# Reshaping a Nanobody Against an HPr Domain-Containing Protein, One Swap at a Time

The target is an HPr domain-containing protein from Spirochaetota.

Target sequence: MVKGTARVTNTKGIHARPSAEIALFAKSVKSTIVLNYDGKTSNPINVLQTIVLEMFEGSEIEIVVTGEDEVEVLEKMKMLISKKYDFA

Starting nanobody, numbered sequentially along the chain: QVQLVESGGGLVQSGDSLRLSCTASGRTSSINDMGWYRQAPGKRRELVADIDRDGSTGYADSVKGRFTISRDNTKDTVYLQMNSLKPEDTAVYYCNALSQSEARFYWGKGTQVTVSS

Backbone model:
């Protein structure tokens, strides 16, 4: 089990489209992934659970990964949460 | 099965550039993400850059502005252009591909990049 944090940098936060991209990755791995923010928890495979976390720009998200590839999955999740999806 | 073959590593001086390449072969149709991780002695493997089939890229903060990842889908090849290299970039660089259908990471054997001061 490994834990890490990532800061949301996307101007509009982690809305439906970023949540769908995160879900696509999460479905592609065997590791178990848990996102924690503001007392709420999400399995990122579930787009709706992720949206209800209400991750805004500047949010600090805890990521917990358990599995054979947990280190690499954590690194990718950090990048996906901190990625910019909305361009001006 | 997928096989990844890296090339382009070596010994360079601080400020130099290198270009890594990695070609995937085998059952590549389910590969969406390709990219590069690196591991320095005594450190955990870290994600450097990746790129999906649509060309969407991600970079580690430590390499933004210096490294550029690109992908040629017709050759199943990913490239990492590394500019303004620093001694802290010294590591074994591993090509990585994620197979969506197998839920499996594939890895190259790694290529050594050594940057002397």
């Amino acid at each position: 089990m490994v834990k890490g944090t990532a800061r949301v940098t996307n101007t509009k936060g982690i809305h439906a489209r970023p949540s769908a991209e995160i879900a696509l990755f999460a479905k592609s791995v065997k590791s178990t992934i848990v996102l924690n923010y503001d007392g709420k928890t999400s399995n990122p495979i579930n787009v709706l659970q992720t949206i209800v976390l209400e991750m805004f720009e500047g949010s600090e998200i805890e990521i917990v990964v358990t599995g054979e590839d947990e280190v690499e999955v954590l690194e990718k999740m950090k990048m996906l949460i901190s990625k910019k999806y909305d361009f001006a | 099965q997928v096989q990844l073959v890296e090339s382009g590593g070596g010994l360079v001086q601080s400020g130099d550039s290198l270009r890594l390449s990695c070609t995937a072969s085998g059952r590549t149709s389910s590969i969406n993400d390709m990219g590069w991780y690196r591991q320095a002695p005594g450190k955990r493997r870290e994600l450097v850059a990746d790129i999906d089939r649509d060309g969407s890229t991600g970079y580690a903060d430590s390499v933004k502005g210096r490294f550029t990842i690109s992908r040629d889908n017709t050759k199943d090849t990913v490239y990492l252009q590394m500019n303004s290299l620093k001694p802290e970039d010294t590591a074994v660089y591993y090509c990585n591909a994620l197979s969506q259908s197998e839920a499996r990471f594939y890895w190259g054997k790694g290529t050594q990049v050594t940057v002397s001061s």

Every structure and every effect described here is computed by a structure prediction model, not measured, and real binding may differ.

## CDR2 beside the target's lysines

The first candidate carries Ser56Pro, in CDR2 of the binder. Predicted engagement of the target by the Ser56Pro variant intensifies, and it becomes the current lead. In the starting design, Ser56 hydrogen-bonds to the target's Lys83. Pro56 gives up that bond and rests against the same lysine instead. Elsewhere, the binder's Asn32 now reaches the target's Leu24, while Leu98 and Ala103 let go of Val29. Proline is nonpolar, so it may settle against the carbon chain of Lys83, offsetting the lost hydrogen bond.

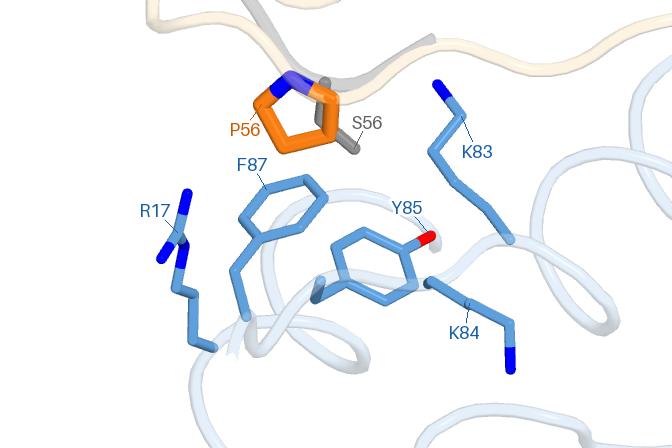
Ser56Pro, with the old binder laid onto the new pose: old side chain gray, new one orange, and the target's Arg17, Lys83, Lys84, Tyr85 and Phe87 blue. These views use one predicted model apiece and draw its polar contacts as dashes; the text goes by what most predictions agree on, which may be fewer bonds.

The next candidate tests Asp50Asn, also in CDR2. The predicted outcome of Asp50Asn for engagement of the target is a large loss, so the current lead stays. Asp50 forms salt bridges with two target lysines, Lys76 and Lys83. Asparagine is nearly the same size but carries no charge, and the model can no longer place the binder with any certainty. The likely reason is the missing negative charge between two positive ones.

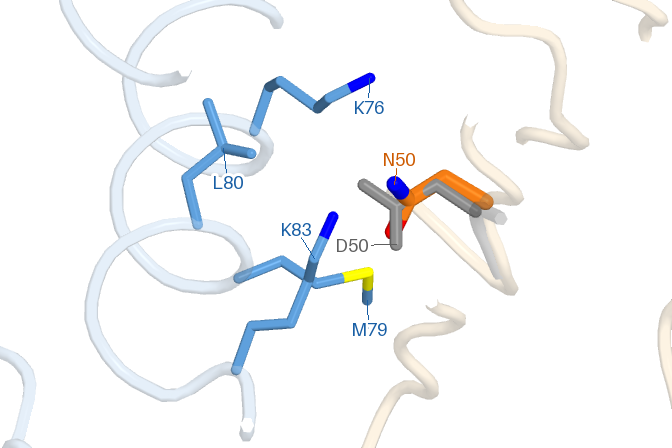
Asp50Asn, with the target's Lys76, Met79, Leu80 and Lys83.

Asp50Gln goes to the same position with a longer side chain, again uncharged. It makes predicted binding much weaker, and the lead is unchanged. As with asparagine, no dependable placement emerges, so there are no new contacts to read. Glutamine can still hydrogen-bond, but it cannot form the salt bridges to Lys76 and Lys83. Together, the two swaps suggest that polarity without charge is not enough here.

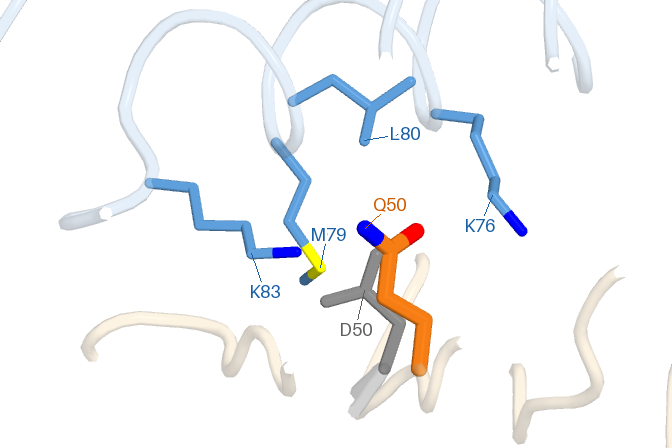
Asp50Gln, with the target's Lys76, Met79, Leu80 and Lys83.

## The CDR3 edge and the middle of CDR2

Arg104Lys moves to CDR3 of the binder. Modeling suggests that, upon Arg104Lys, the binder retains its affinity for the target, so the current lead is kept. Arg104 only grazes the target's Ser28, and Lys104 does the same. Both side chains are long and positively charged, and neither has a firm partner, which probably explains why the exchange matters so little.

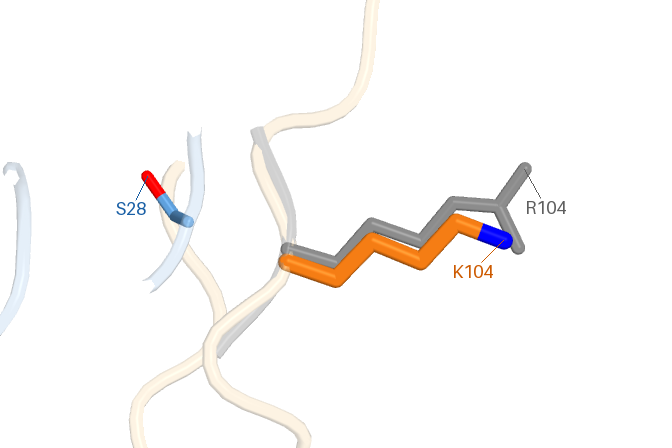
Arg104Lys, with the target's Ser28.

Gly58Lys returns to CDR2. Predicted engagement of the target by the Gly58Lys variant wanes sharply, and the lead does not change. Gly58 has no side chain and lies lightly against the target's Met79 and Lys83. Lysine adds a long, positively charged chain there, and the model loses its grip on where the binder sits. Repulsion from Lys83 is a plausible cause, though without a reliable pose it cannot be checked.

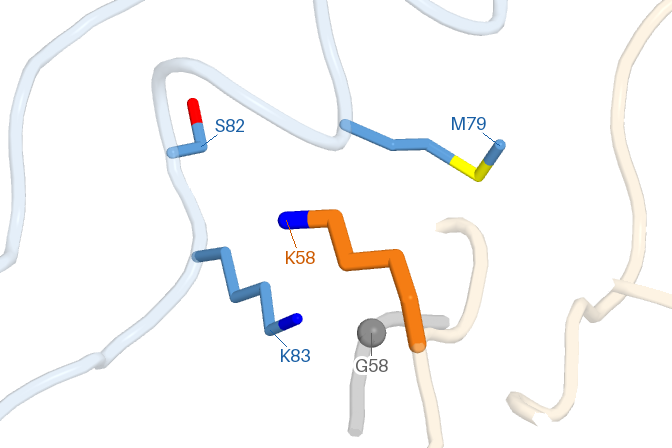
Gly58Lys, with the target's Met79, Ser82 and Lys83.

Asp52Glu, a short way back along CDR2, keeps the negative charge and lengthens the side chain. The expected outcome of Asp52Glu for engagement of the target is a large loss, and the current lead remains. Asp52 has a mixed position: it forms a salt bridge with the target's Lys83 but also sits near Glu21, which is negative too. With glutamate, no trustworthy placement is found. Since the charge is the same, the added length is the likelier problem.

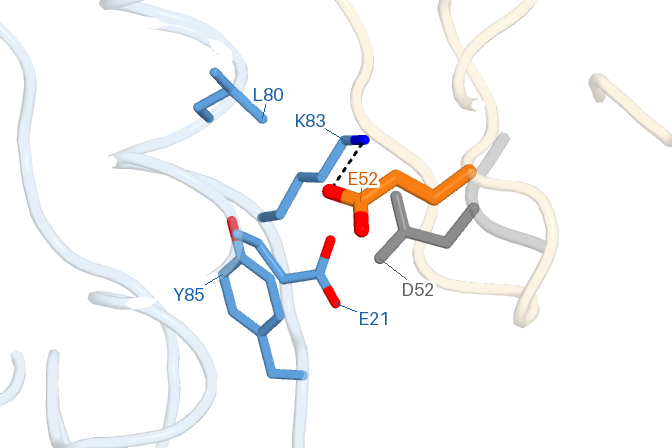
Asp52Glu, with the target's Glu21, Leu80, Lys83 and Tyr85.

Gly58Glu places a negative charge where lysine was tried before. It makes predicted binding no different, so the lead stays as it is. Glu58 packs against the target's Met79. Around it, Asp52 now packs on Lys83 and Phe105 on Lys76, but Asp50 loses its salt bridge with Lys83, Pro56 leaves that same lysine, and Leu47 no longer packs on Lys76. The new contacts may simply offset the lost ones.

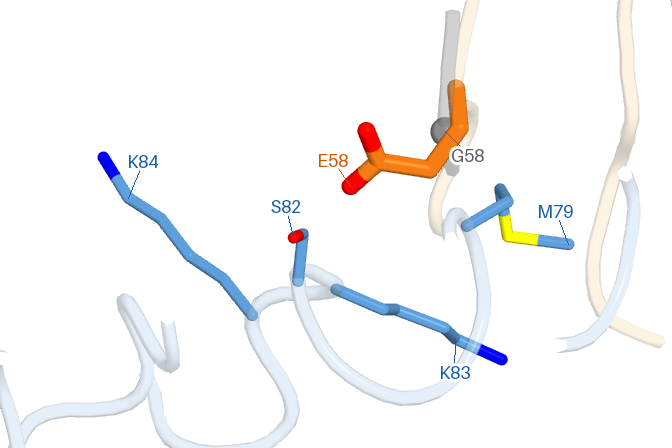
Gly58Glu, with the target's Met79, Ser82, Lys83 and Lys84.

Asp52Ser exchanges the acid at position 52 for a small hydroxyl. Modeling suggests that, upon Asp52Ser, the binder gains affinity for the target, and this candidate becomes the current lead. The salt bridge with the target's Lys83 goes, but Ser52 hydrogen-bonds to both Lys83 and Glu21. Nearby, Asp33 now packs on Glu21 and Pro56 on Tyr85, while Tyr37 and Trp107 pull away from Glu72. A likely benefit is that a neutral side chain no longer sets a negative charge against Glu21.

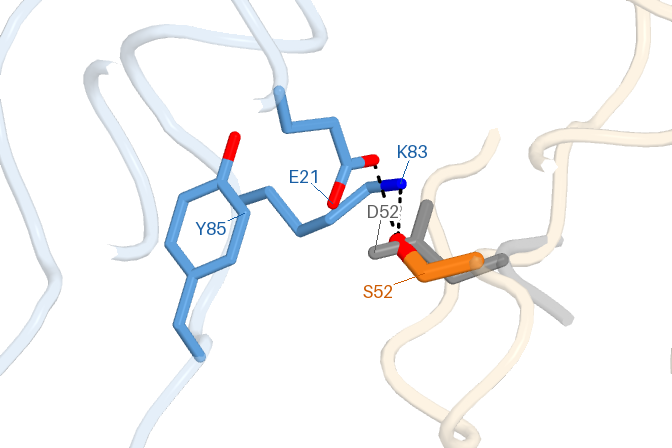
Asp52Ser, with the target's Glu21, Lys83 and Tyr85.

Pro56Leu revisits the position of the first swap. Predicted engagement of the target by the Pro56Leu variant wanes severely, and the current lead is retained. Leu56 still packs on the target's Lys83 and Tyr85, exactly as Pro56 does, so a nonpolar contact alone is not what this position needs. The changes lie elsewhere: Ser52 loses its hydrogen bond to Glu21, Asp33 leaves Glu21, and Asp50 leaves Met79, even as Tyr37 and Trp107 return to Glu72. The contacts do not show why leucine would cause this.

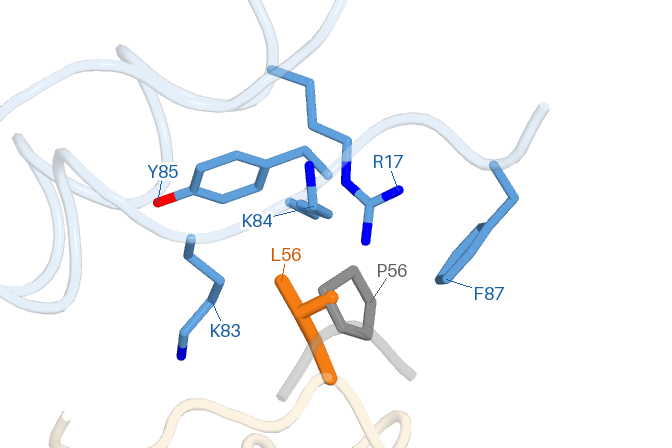
Pro56Leu, with the target's Arg17, Lys83, Lys84, Tyr85 and Phe87.

## CDR3 against Leu24 and Phe25, with CDR2 alongside

Leu98Tyr enlarges a CDR3 side chain and gives it a hydroxyl. The predicted outcome of Leu98Tyr for engagement of the target is a large loss, so the lead holds. Leu98 packs on the target's Leu24 and Phe25. Tyr98 keeps Phe25 and hydrogen-bonds to Ser28, through both its side chain and its backbone, but gives up Leu24. The whole binder shifts, and Asn32 and Asp33 lose Leu24 and Glu21. The larger ring probably does not fit where leucine did, and the new hydrogen bonds do not make up for it.

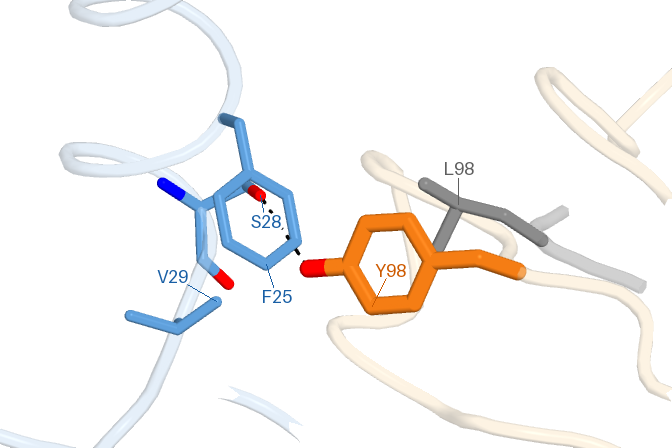
Leu98Tyr, with the old binder laid onto the new pose and the target's Phe25, Ser28 and Val29.

Ser52Ala removes only the hydroxyl from the serine gained earlier. It makes predicted binding far weaker, and the current lead stands. Ser52 hydrogen-bonds to the target's Glu21 and Lys83, whereas Ala52 has no steady contact with the target. The binder shifts again. Asn32 leaves Leu24 and Asp33 leaves Glu21, though Tyr37 regains Glu72. Alanine is small but cannot hydrogen-bond through its side chain, so the hydroxyl appears to be what counts.

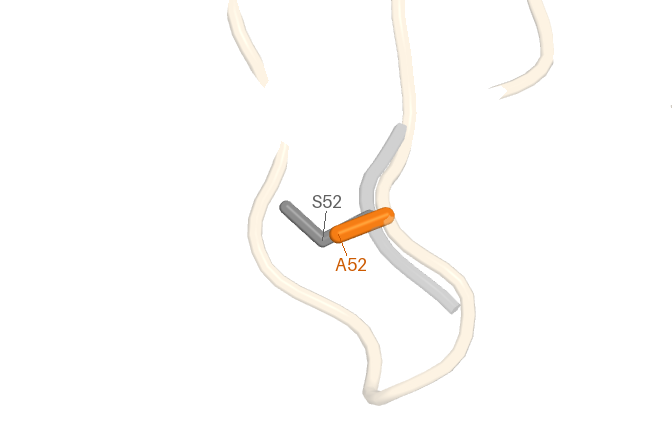
Ser52Ala, with the old binder laid onto the new pose and no target residue close enough to be drawn.

Gln100Leu replaces a polar CDR3 side chain with a nonpolar one of similar size. Modeling suggests that, upon Gln100Leu, the binder loses much of its affinity for the target, so the lead is not replaced. Gln100 packs on the target's Leu24, and Leu100 does too. Nothing at the position itself accounts for the drop. Around it, Asn32 loses Leu24, Asp33 loses Glu21 and Asp50 loses Met79, while Tyr37 gains contacts with Glu72. Why the swap sets this off remains unclear.

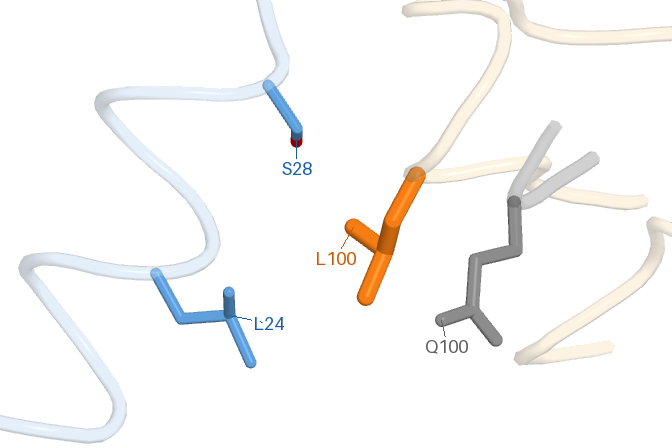
Gln100Leu, with the old binder laid onto the new pose and the target's Leu24 and Ser28.

Leu98Phe offers position 98 an aromatic ring without tyrosine's hydroxyl. Predicted engagement of the target by the Leu98Phe variant wanes greatly, and the current lead persists. Phe98 packs on the target's Phe25, Ser28 and Val29 but abandons Leu24. The pose moves, and as with tyrosine, Asn32 and Asp33 lose their contacts with Leu24 and Glu21. Since the ring fails with or without a hydroxyl, its size is the likely obstacle.

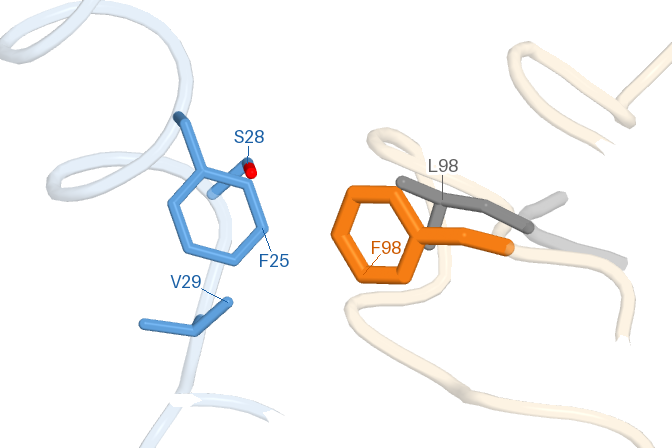
Leu98Phe, with the old binder laid onto the new pose and the target's Phe25, Ser28 and Val29.

## CDR2 and CDR3 revisited

Gly58Asn gives position 58 a modest, uncharged polar side chain. The predicted outcome of Gly58Asn for engagement of the target is a large loss, and the lead is unaltered. Gly58 touches the target's Met79 and Lys83 only lightly, and with asparagine the model finds no dependable placement. Repulsion cannot be the reason for a neutral side chain, nor can bulk alone, because the larger glutamate was tolerated in an earlier lead. The result is left unexplained.

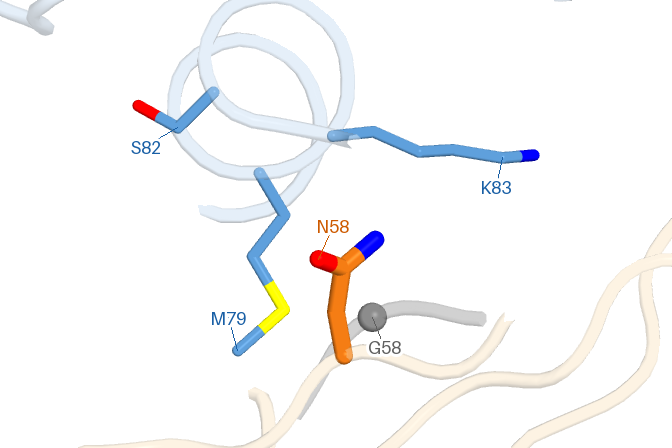
Gly58Asn, with the target's Met79, Ser82 and Lys83.

Phe105Leu trims an aromatic ring in CDR3 to a smaller nonpolar side chain. It makes predicted binding stronger, and this candidate becomes the current lead. Phe105 packs on the target's Phe25, while Leu105 only skims Phe25, Ser28 and Val29. The local contact is therefore poorer, and the visible gains are in the framework: Arg44 forms a salt bridge with the target's Glu75, and Tyr37 packs on Glu72, although Arg45 packs less closely there. Perhaps the smaller side chain lets the framework settle closer.

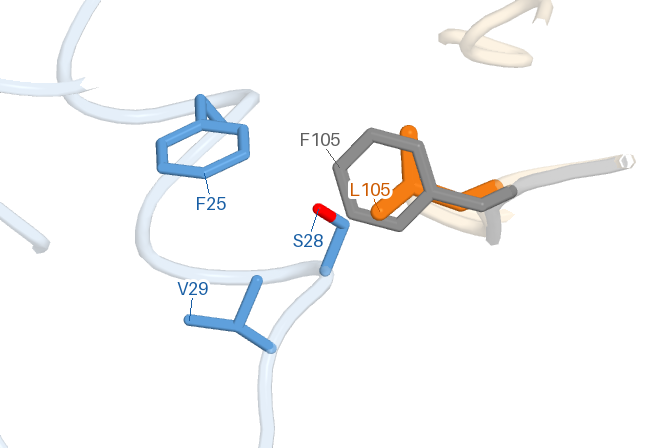
Phe105Leu, with the target's Phe25, Ser28 and Val29.

Pro56Gly strips position 56 of its side chain. Modeling suggests that, upon Pro56Gly, the binder loses affinity for the target, a plain drop, so the current lead stays. Pro56 packs on the target's Lys83 and Tyr85. Gly56 merely brushes Lys83, Lys84 and Phe87. With no side chain to offer, glycine probably forfeits the contact that proline provides.

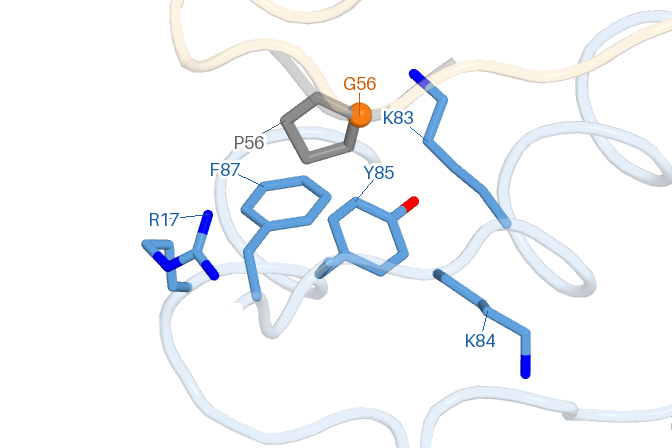
Pro56Gly, with the target's Arg17, Lys83, Lys84, Tyr85 and Phe87.

Arg104His tries a smaller, aromatic side chain at the CDR3 edge. Predicted engagement of the target by the Arg104His variant persists unchanged, and the lead is kept. His104 grazes the target's Ser28 just as Arg104 does. A side chain with so little contact probably has little to lose.

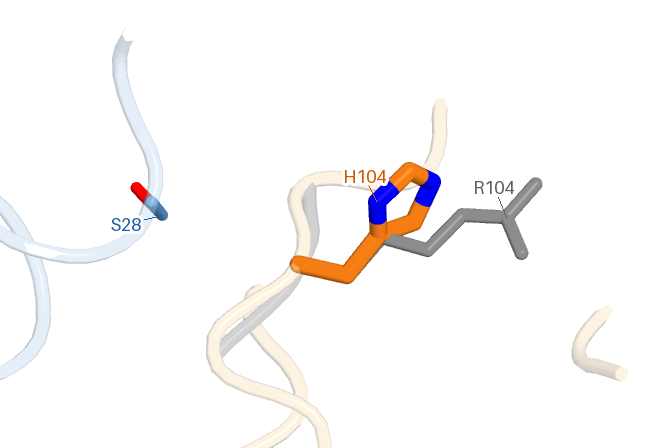
Arg104His, with the target's Ser28.

The overall best is the Phe105Leu candidate, which also carries Ser56Pro and Asp52Ser. Its predicted advantage over the starting design is large.

Best design: QVQLVESGGGLVQSGDSLRLSCTASGRTSSINDMGWYRQAPGKRRELVADISRDGPTGYADSVKGRFTISRDNTKDTVYLQMNSLKPEDTAVYYCNALSQSEARLYWGKGTQVTVSS

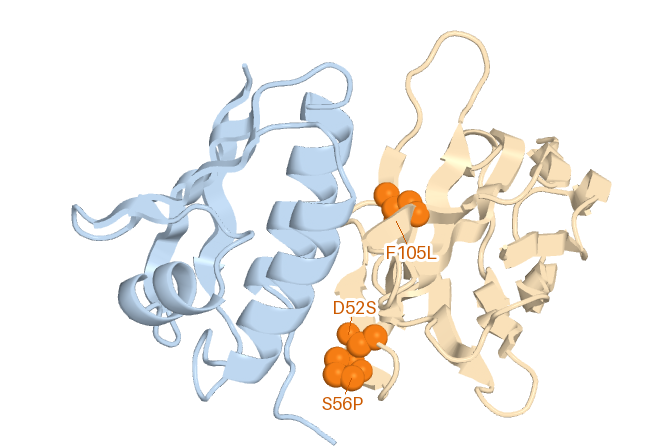
The whole complex, with the target pale blue, the binder pale orange, and the side chains that differ from the start shown as orange spheres.

## What this target wants from a binder

The predictions favor a negative charge facing the target's Lys76 and Lys83. Asp50 supplies it, and neither neutral amide replaces it. Beside it, position 52 favors a short side chain with a hydroxyl, able to reach both Glu21 and Lys83: serine outdoes aspartate, while glutamate and alanine fare badly.

At position 56, proline is preferred to serine, leucine and glycine. Its contact with Lys83 seems useful, but leucine shows that this contact is not the whole story. Position 58 is best left as glycine. Glutamate is tolerated, but lysine and asparagine are predicted to be costly.

In CDR3, position 98 favors leucine, packed on Leu24 and Phe25, and aromatic rings are best avoided. Gln100 is worth keeping, although only leucine was tried against it. Position 105 favors leucine over phenylalanine, for reasons its own contacts do not reveal. Position 104 accepts arginine, lysine or histidine, so it offers little leverage.

The framework also takes part in the modelled interface: Arg44 and Arg45 pair with the acidic Glu75 and Glu72, and Leu47 packs on Glu75, Lys76 and Met79. None of these was swapped, so their importance is inferred from contacts alone. The broad pattern is to match charge with opposite charge, keep side chains near Glu21 short and neutral, and check that a swap which looks good locally does not disturb the rest of the interface.